Designing an antibody Fv against a DUF2314 protein

A tryptophan on a beta strand, with a tyrosine and a lysine nearby, is the landmark of this site on a DUF2314 domain-containing protein from Bacillales. The binder is an antibody Fv, made of heavy and light variable domains. Every structure and effect described here comes from computer prediction, with nothing measured.

Target sequence: MYKLMNAVVQNKLHPNTFEIPTKSDIAKIKIDTYVKLCFEEVGKQSERMWVLVTFADGENFNGVLHNQPVGLRSVKHGDVVKFKHYNILSAPY

Starting design: VH: EVQLQQSGPELEKPGASVKISCKASGYTFTTFFMNWVKQSNGKSLEWIGNISPRTGRTSYNQKFKGRATLTVDKSSSTAYMQLKSLTSEDSAVYYCARRSGKIIQISYWGQGTTLTVSS VL: DIQMTQSPASLSASVGETVTITCRASKNVDNDLAWYQQKQGKSPQLLVYNIANLVEGVPSRFSGSGSGTQFSLKINSLQPEDFGSYYCQHDEGRRITFGGGTKLEIK

Predicted complex (target, then binder):
Amino acid sequence: MYKLMNAVVQNKLHPNTFEIPTKSDIAKIKIDTYVKLCFEEVGKQSERMWVLVTFADGENFNGVLHNQPVGLRSVKHGDVVKFKHYNILSAPY
Amino acid sequence: EVQLQQSGPELEKPGASVKISCKASGYTFTTFFMNWVKQSNGKSLEWIGNISPRTGRTSYNQKFKGRATLTVDKSSSTAYMQLKSLTSEDSAVYYCARRSGKIIQISYWGQGTTLTVSS
Amino acid sequence: DIQMTQSPASLSASVGETVTITCRASKNVDNDLAWYQQKQGKSPQLLVYNIANLVEGVPSRFSGSGSGTQFSLKINSLQPEDFGSYYCQHDEGRRITFGGGTKLEIK
């Protein structure tokens, strides 16, 4: 069972070295946009992977995983991923 | 099998416009952005921009804003790149390119279209 | 905007030698660093992604390494088919940046 890192929390813990999108950047995310999320499983190294957005309303998002995990086992290329604005590490615009 | 077939070589005068096509086959055209890349002097690679065939949304490299226009025709599975106000510096090979689908990196390239701009 | 500075711009080497090509990013690019190979008259081909992951079919004599802003592509035991041009690339989803390229010529 994977979960997604809260990037806002990580930014607060490491403000000089862990960058996140601004609120304005998040508001520009639409379908067909790639976003980067961090996937975590207990006992495994986290993996930062790209998701192609298929639904966005500024707060809630759905997308399709566009990377194949190296070590994670509860998620694979092509899986539907539901996520929140605070899960996003990198976004275009 | 994914294939990107580009239109043939172009010879143009300074100040003219050109439109290069890229016909896609072997996949669902609307699923992936189409990227365009310029190669100058057989060496420098520069990303021009991309377009979503689903929505028509574009992103451009700032260097090409105002001069390059990306469009698509969903019914023919064809992407287009138009350049205006050509100069000799636009002489280059232009590629259309698509991301892999399993990773974000570009893995599928058209064969390239050579543009020569000379007076 | 991110700038990718690649060195050397050109390189001559003999078959059997080991060569290293470097790429420096103007800011941290995380693991979003790829290498492309382009043979004369052909389109670029993806060789390495996510710093060190070889594309299927790429010989193990190729290896990528690095982190943050400094990256390398190493070719052990250079073969005749390895000559051509090599490009590092950063892809942040909405923007793609290439290095200036390295032309590898066989002596």

Residues are numbered sequentially along each chain, without an antibody numbering scheme. In the starting model, the heavy chain's CDR-H2 loop meets target D32, while CDR-H3 reaches target Y34, W50, Q68 and H77. The light chain meets target K36, W50, P92 and Y93. Each step mutates the current lead, the best design so far, and is compared with it.

Step 1. Heavy I104 packs against target Y34 and W50, while light D32 forms a salt bridge with target K36 and a hydrogen bond with W50. Do heavy I104->S and light D32->L affect predicted binding? Result: They seem to, and it weakens. The model cannot place the binder with confidence. Losing both a hydrophobic contact and a charge pair probably hurts, though their shares cannot be separated. The starting design stays the lead.

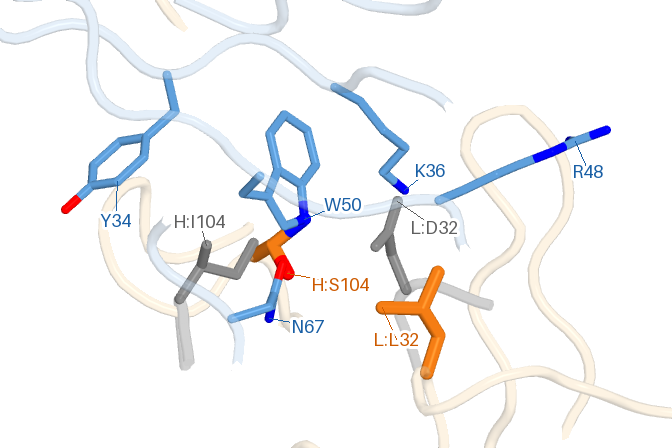
Heavy I104->S and light D32->L near target Y34, K36 and W50, with old side chains in gray, new ones in orange and target residues in blue. The close-ups each come from a single predicted structure, whose polar contacts are dashed; the text follows the consensus of the predictions, so the two can differ.

Step 2. Light D32->G, on its own, removes the side chain that bonds to target K36 and W50. True or false: predicted binding falls below that of the current lead? Result: True, it is weaker. No reliable pose emerges, and the mutation is dropped. Glycine can replace neither bond and loosens the backbone, so the aspartate probably helps anchor CDR-L1.

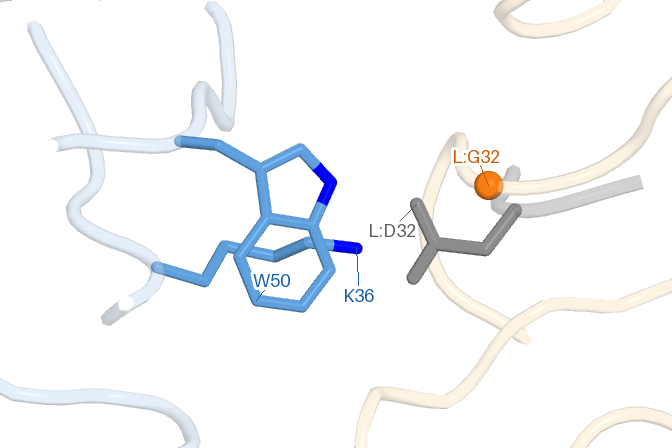
Light D32->G beside target K36 and W50.

Step 3. Consider heavy G101->L with light D30->L and D32->K. The glycine's backbone hydrogen bonds to target H77, both aspartates pair with target K36, and light D32 also bonds to W50. Does the trio raise, lower or preserve predicted binding? Result: It lowers it and is set aside. The pose is uncertain. Swapping two negative charges for a neutral and a positive one beside a target lysine is a plausible cause, though the heavy mutation may contribute.

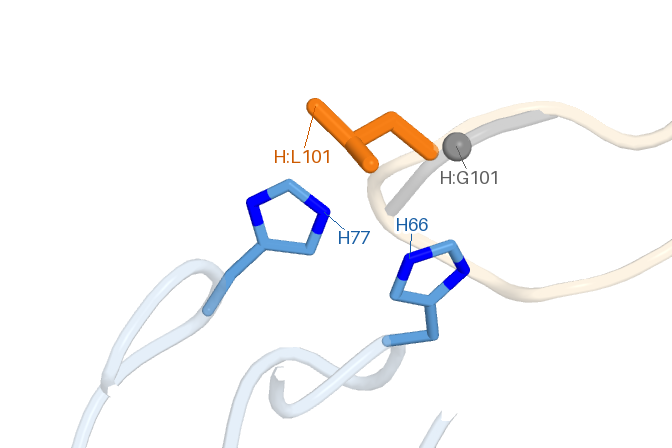
Heavy G101->L near target H66 and H77, with the variant laid onto the earlier design's pose.

Step 4. Heavy S100 has no stable target contact, heavy I104 rests on target Y34 and W50, and light N53 grazes target V70. Do heavy S100->G, heavy I104->M and light N53->R change predicted binding? Result: They appear to improve it greatly, and all three enter the lead. Heavy M104 reaches target H66 as well as Y34 and W50, and the backbones of heavy G100 and I103 hydrogen bond to H66. Light R53 packs against target V70, while heavy K102 and light D30 gain packing on target Q68 and R48, respectively. CDR-H3 may be settling around H66, but no single mutation can take the credit here.

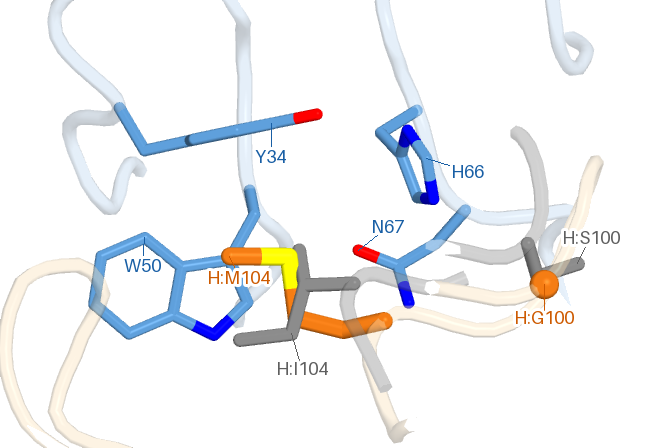
Heavy I104->M and S100->G near target Y34, W50 and H66.

Step 5. Heavy T55 hydrogen bonds to target D32 and packs against it. Heavy K102 lies against target Q68 and H77, with a backbone-to-backbone bond to Q68. True or false: heavy T55->S plus K102->S weakens predicted binding? Result: False, it improves, and both are kept. Both hydrogen bonds survive, as does the packing on H77, and the heavy G101 backbone regains a bond to H77. Serine seems to supply what these positions need with less bulk, perhaps letting the loops sit more comfortably.

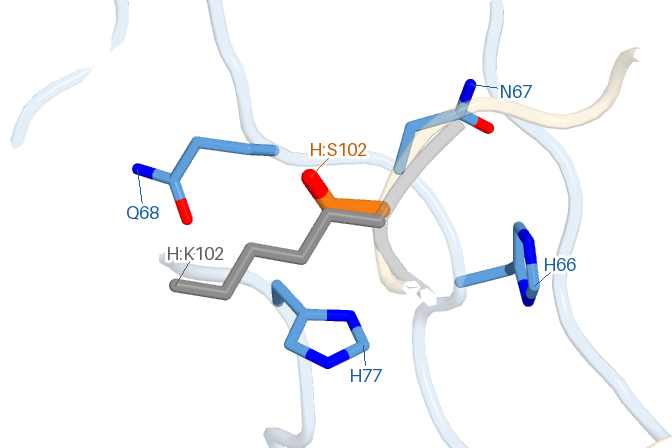
Heavy K102->S near target Q68 and H77.

Step 6. Consider light D30->E. The aspartate forms salt bridges with target K36 and R48 and packs against R48. Is predicted binding raised, lowered or preserved? Result: It is lowered sharply, so the aspartate stays. The model finds no dependable pose. Glutamate has the same charge but an extra methylene, which suggests that the acid's exact placement matters between these two basic residues.

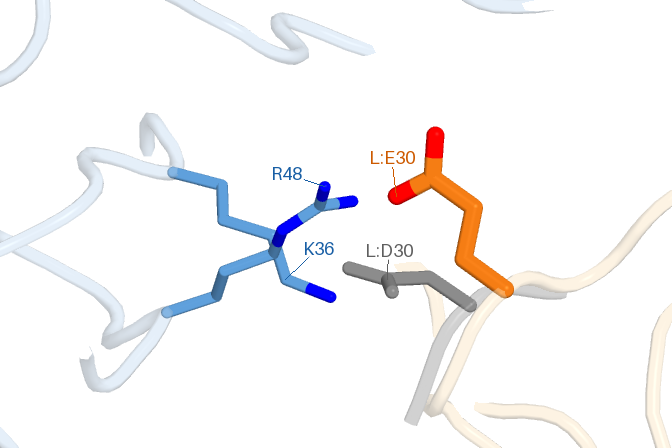
Light D30->E beside target K36 and R48.

Step 7. Heavy S55 hydrogen bonds to target D32, and heavy S102 bonds to the target Q68 backbone and leans on H77. Light N31 bonds to target K36 and the R48 backbone. Do heavy S55->A, heavy S102->Y and light N31->I affect predicted binding? Result: They seem to weaken it severely, and none is kept. The binder has no trustworthy placement. Alanine and isoleucine cannot make side-chain hydrogen bonds, and tyrosine may crowd CDR-H3, so any of the three could be responsible.

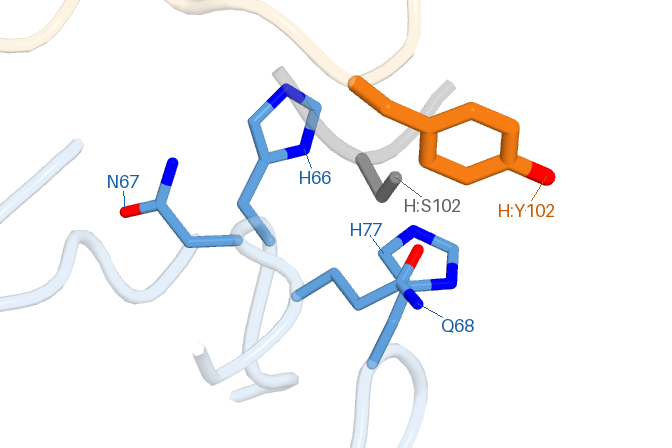
Heavy S102->Y near target H66, Q68 and H77.

Step 8. Heavy F32 only brushes target H66, while heavy R57 hydrogen bonds to target T33 and the D32 backbone. True or false: with heavy F32->Y and R57->G, the binder is predicted to bind less well? Result: False, it does about as well, and the lead is unchanged. The tyrosine packs against H66, while the glycine makes no lasting contact. Either a gain offsets a loss, or neither position matters much here.

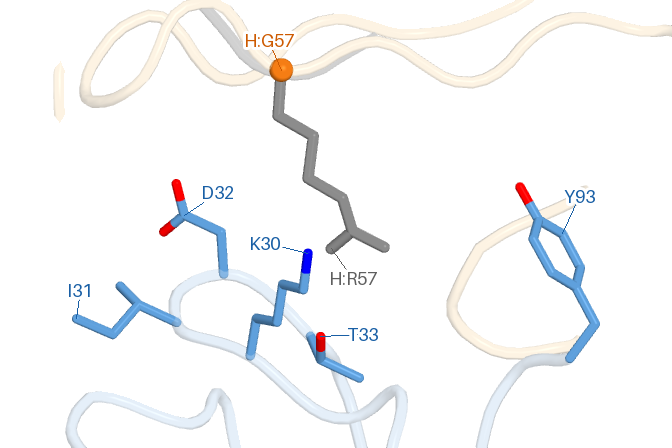
Heavy R57->G near target K30, D32 and T33.

Step 9. Consider heavy S55->L, heavy G101->I and light R53->K. The old residues provide, respectively, a hydrogen bond to target D32, a backbone bond to target H77 and packing on target V70. Which way does predicted binding move, if at all? Result: It falls steeply, and the lead stands. Heavy L55 packs against target I31 and D32, and heavy I101 against H77, but both hydrogen bonds vanish and light K53 loses V70. The new hydrophobic contacts apparently cannot pay for the combined losses.

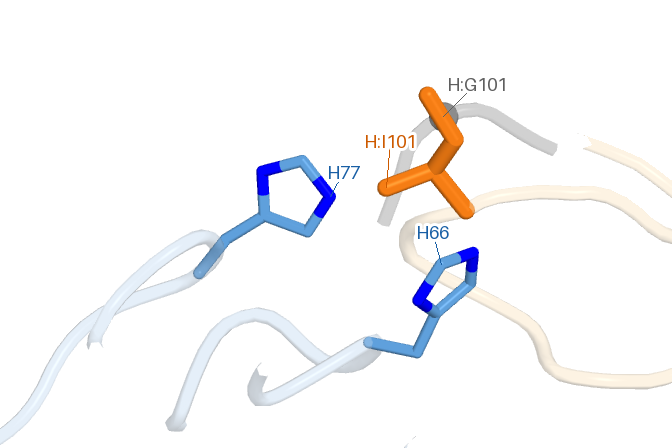
Heavy G101->I near target H66 and H77.

Step 10. Heavy G101 hydrogen bonds to target H77 through its backbone. Does heavy G101->E alter predicted binding? Result: It seems to improve it, and the mutation joins the lead. The glutamate only skims target H66 and H77, and the backbone bond is gone, so the contacts do not explain the gain. This position evidently has room for a side chain, although the variants carrying leucine or isoleucine here fare poorly.

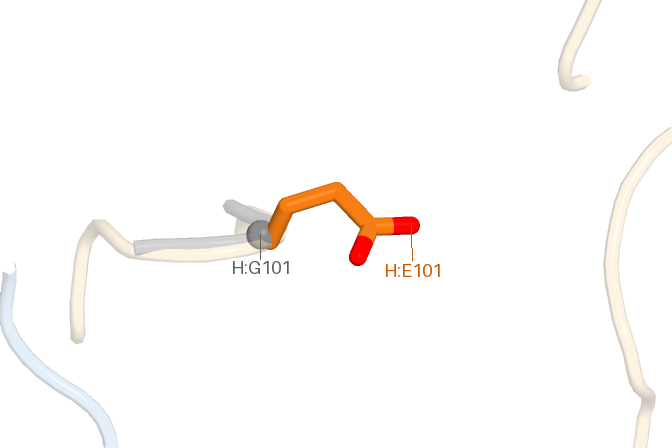
Heavy G101->E, with no target residue close enough to be drawn.

Step 11. Heavy R57 bonds to target T33 and the D32 backbone, and also rests against the like-charged target K30. Light G93 lies at the fringe of target Y34, W50 and P92. True or false: heavy R57->L with light G93->Y reduces predicted binding? Result: True, so neither is kept. The leucine makes only glancing contact, while the tyrosine packs against target T33, Y34, W50 and P92 and bonds to the Y34 backbone. Heavy R99 gains a bond to target H66, but heavy G100 and I103 lose theirs, and heavy F33 leaves target D32. The added bulk may shift the neighboring loops out of their favored fit.

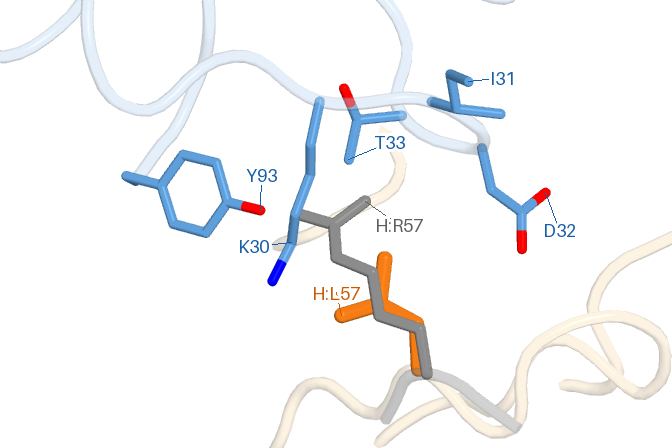
Heavy R57->L near target K30, D32 and T33.

Step 12. Consider heavy F33->N and R57->S. The phenylalanine packs against target D32 and Y34, and the arginine contacts target K30, D32 and T33. Do they raise, lower or preserve predicted binding? Result: They lower it and are discarded. The asparagine bonds to the target D32 backbone, while the serine just grazes K30. Heavy M104 loses target H66, and light N31 loses its bond to target R48. Since step 8 tolerates removing the arginine, the missing aromatic ring is a reasonable but unproven suspect.

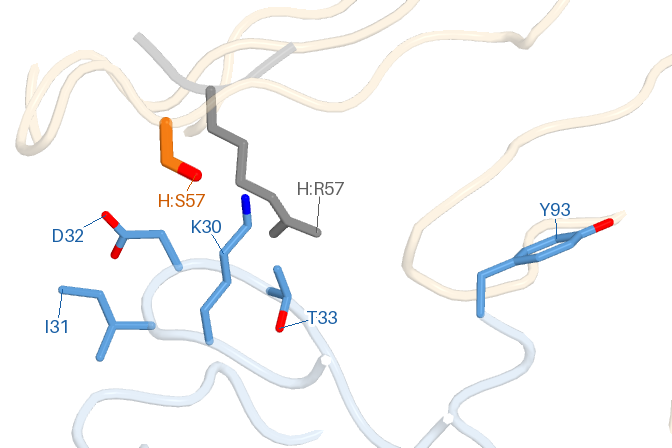
Heavy R57->S near target K30, D32 and T33.

Step 13. Light E92 makes only faint contact with target W50 and P92. Does light E92->D affect predicted binding? Result: It appears to strengthen it, and this becomes the current lead. The aspartate's contact is just as faint, and light R94 loses a bond to the target Y93 backbone. The shorter acid may suit the shape of CDR-L3, but the contacts offer no explanation.

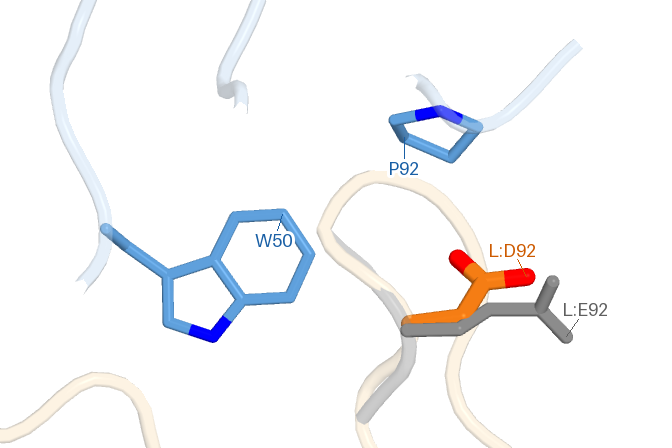
Light E92->D near target W50 and P92.

Step 14. Heavy M104 packs against target Y34, W50 and H66. True or false: restoring the starting residue with heavy M104->I weakens predicted binding? Result: True, and by a wide margin, so methionine stays. Isoleucine keeps Y34 and W50 but misses H66. Heavy R57 also loses its bond to target T33, and heavy S102 its packing on target Q68. This single mutation isolates methionine's value, which probably comes from a long, flexible chain that spans all three rings.

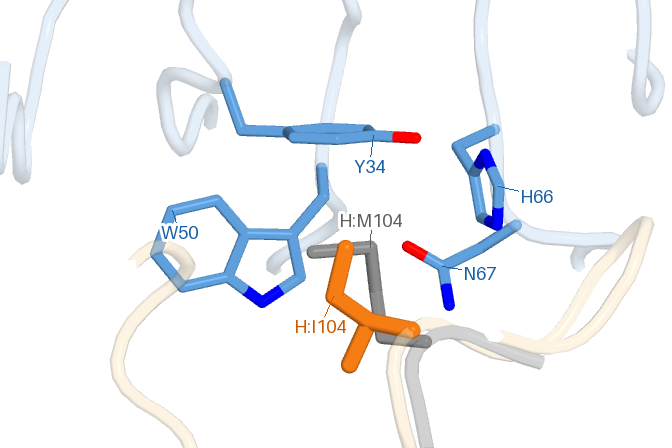
Heavy M104->I near target Y34, W50 and H66.

Step 15. Consider heavy S52->H and light D92->L. The serine hydrogen bonds to target D32, and the aspartate sits at the edge of target W50 and P92. Is predicted binding raised, lowered or preserved? Result: It is lowered, and the lead holds. The histidine packs against D32 without bonding, and the leucine packs against W50 and P92. New hydrogen bonds form to target H66 and Q68, but heavy S55 and F33 lose their hold on D32, and heavy F32 leaves H66. Disruption around the target aspartate is a likely cause, though the leucine may share the blame.

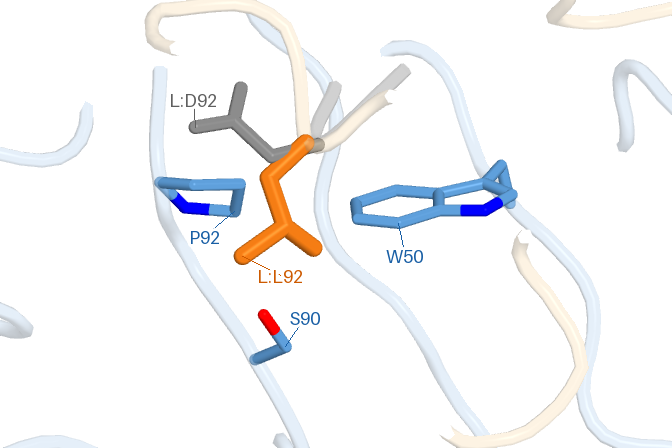
Light D92->L near target W50 and P92.

The best design overall is the one from step 13. It carries heavy T55->S, S100->G, G101->E, K102->S and I104->M, plus light N53->R and E92->D. Its interface is modelled with confidence, and its predicted binding is far better than at the start.

Final design: VH: EVQLQQSGPELEKPGASVKISCKASGYTFTTFFMNWVKQSNGKSLEWIGNISPRSGRTSYNQKFKGRATLTVDKSSSTAYMQLKSLTSEDSAVYYCARRGESIMQISYWGQGTTLTVSS VL: DIQMTQSPASLSASVGETVTITCRASKNVDNDLAWYQQKQGKSPQLLVYNIARLVEGVPSRFSGSGSGTQFSLKINSLQPEDFGSYYCQHDDGRRITFGGGTKLEIK

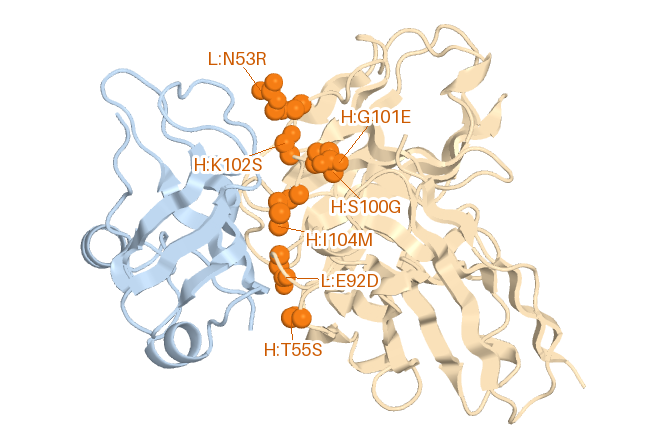
The final complex, with the target in pale blue, the binder in pale orange and side chains that differ from the start as orange spheres.

So what does this target want? At target K36 and R48, the predictions favor aspartates at light 30 and 32, with light N31 hydrogen bonding between them. Across target Y34, W50 and H66, they favor methionine at heavy 104, accompanied by backbone bonds to H66 from heavy G100 and I103. They also prefer glutamate at heavy 101 and aspartate at light 92, for reasons the contacts leave open.

With less certainty, they favor small hydroxyl side chains at heavy 52 and 55, which join heavy R54 around target D32, and an aromatic ring at heavy 33. Heavy S102 against target Q68 and H77, light R53 against V70, and light R94 against P92 and Y93 complete the modelled interface.

The predictions argue against removing the acid at light 32, lengthening it at light 30, or putting isoleucine at heavy 104. Trading polar contacts for hydrophobic bulk also looks unpromising, even where it adds packing.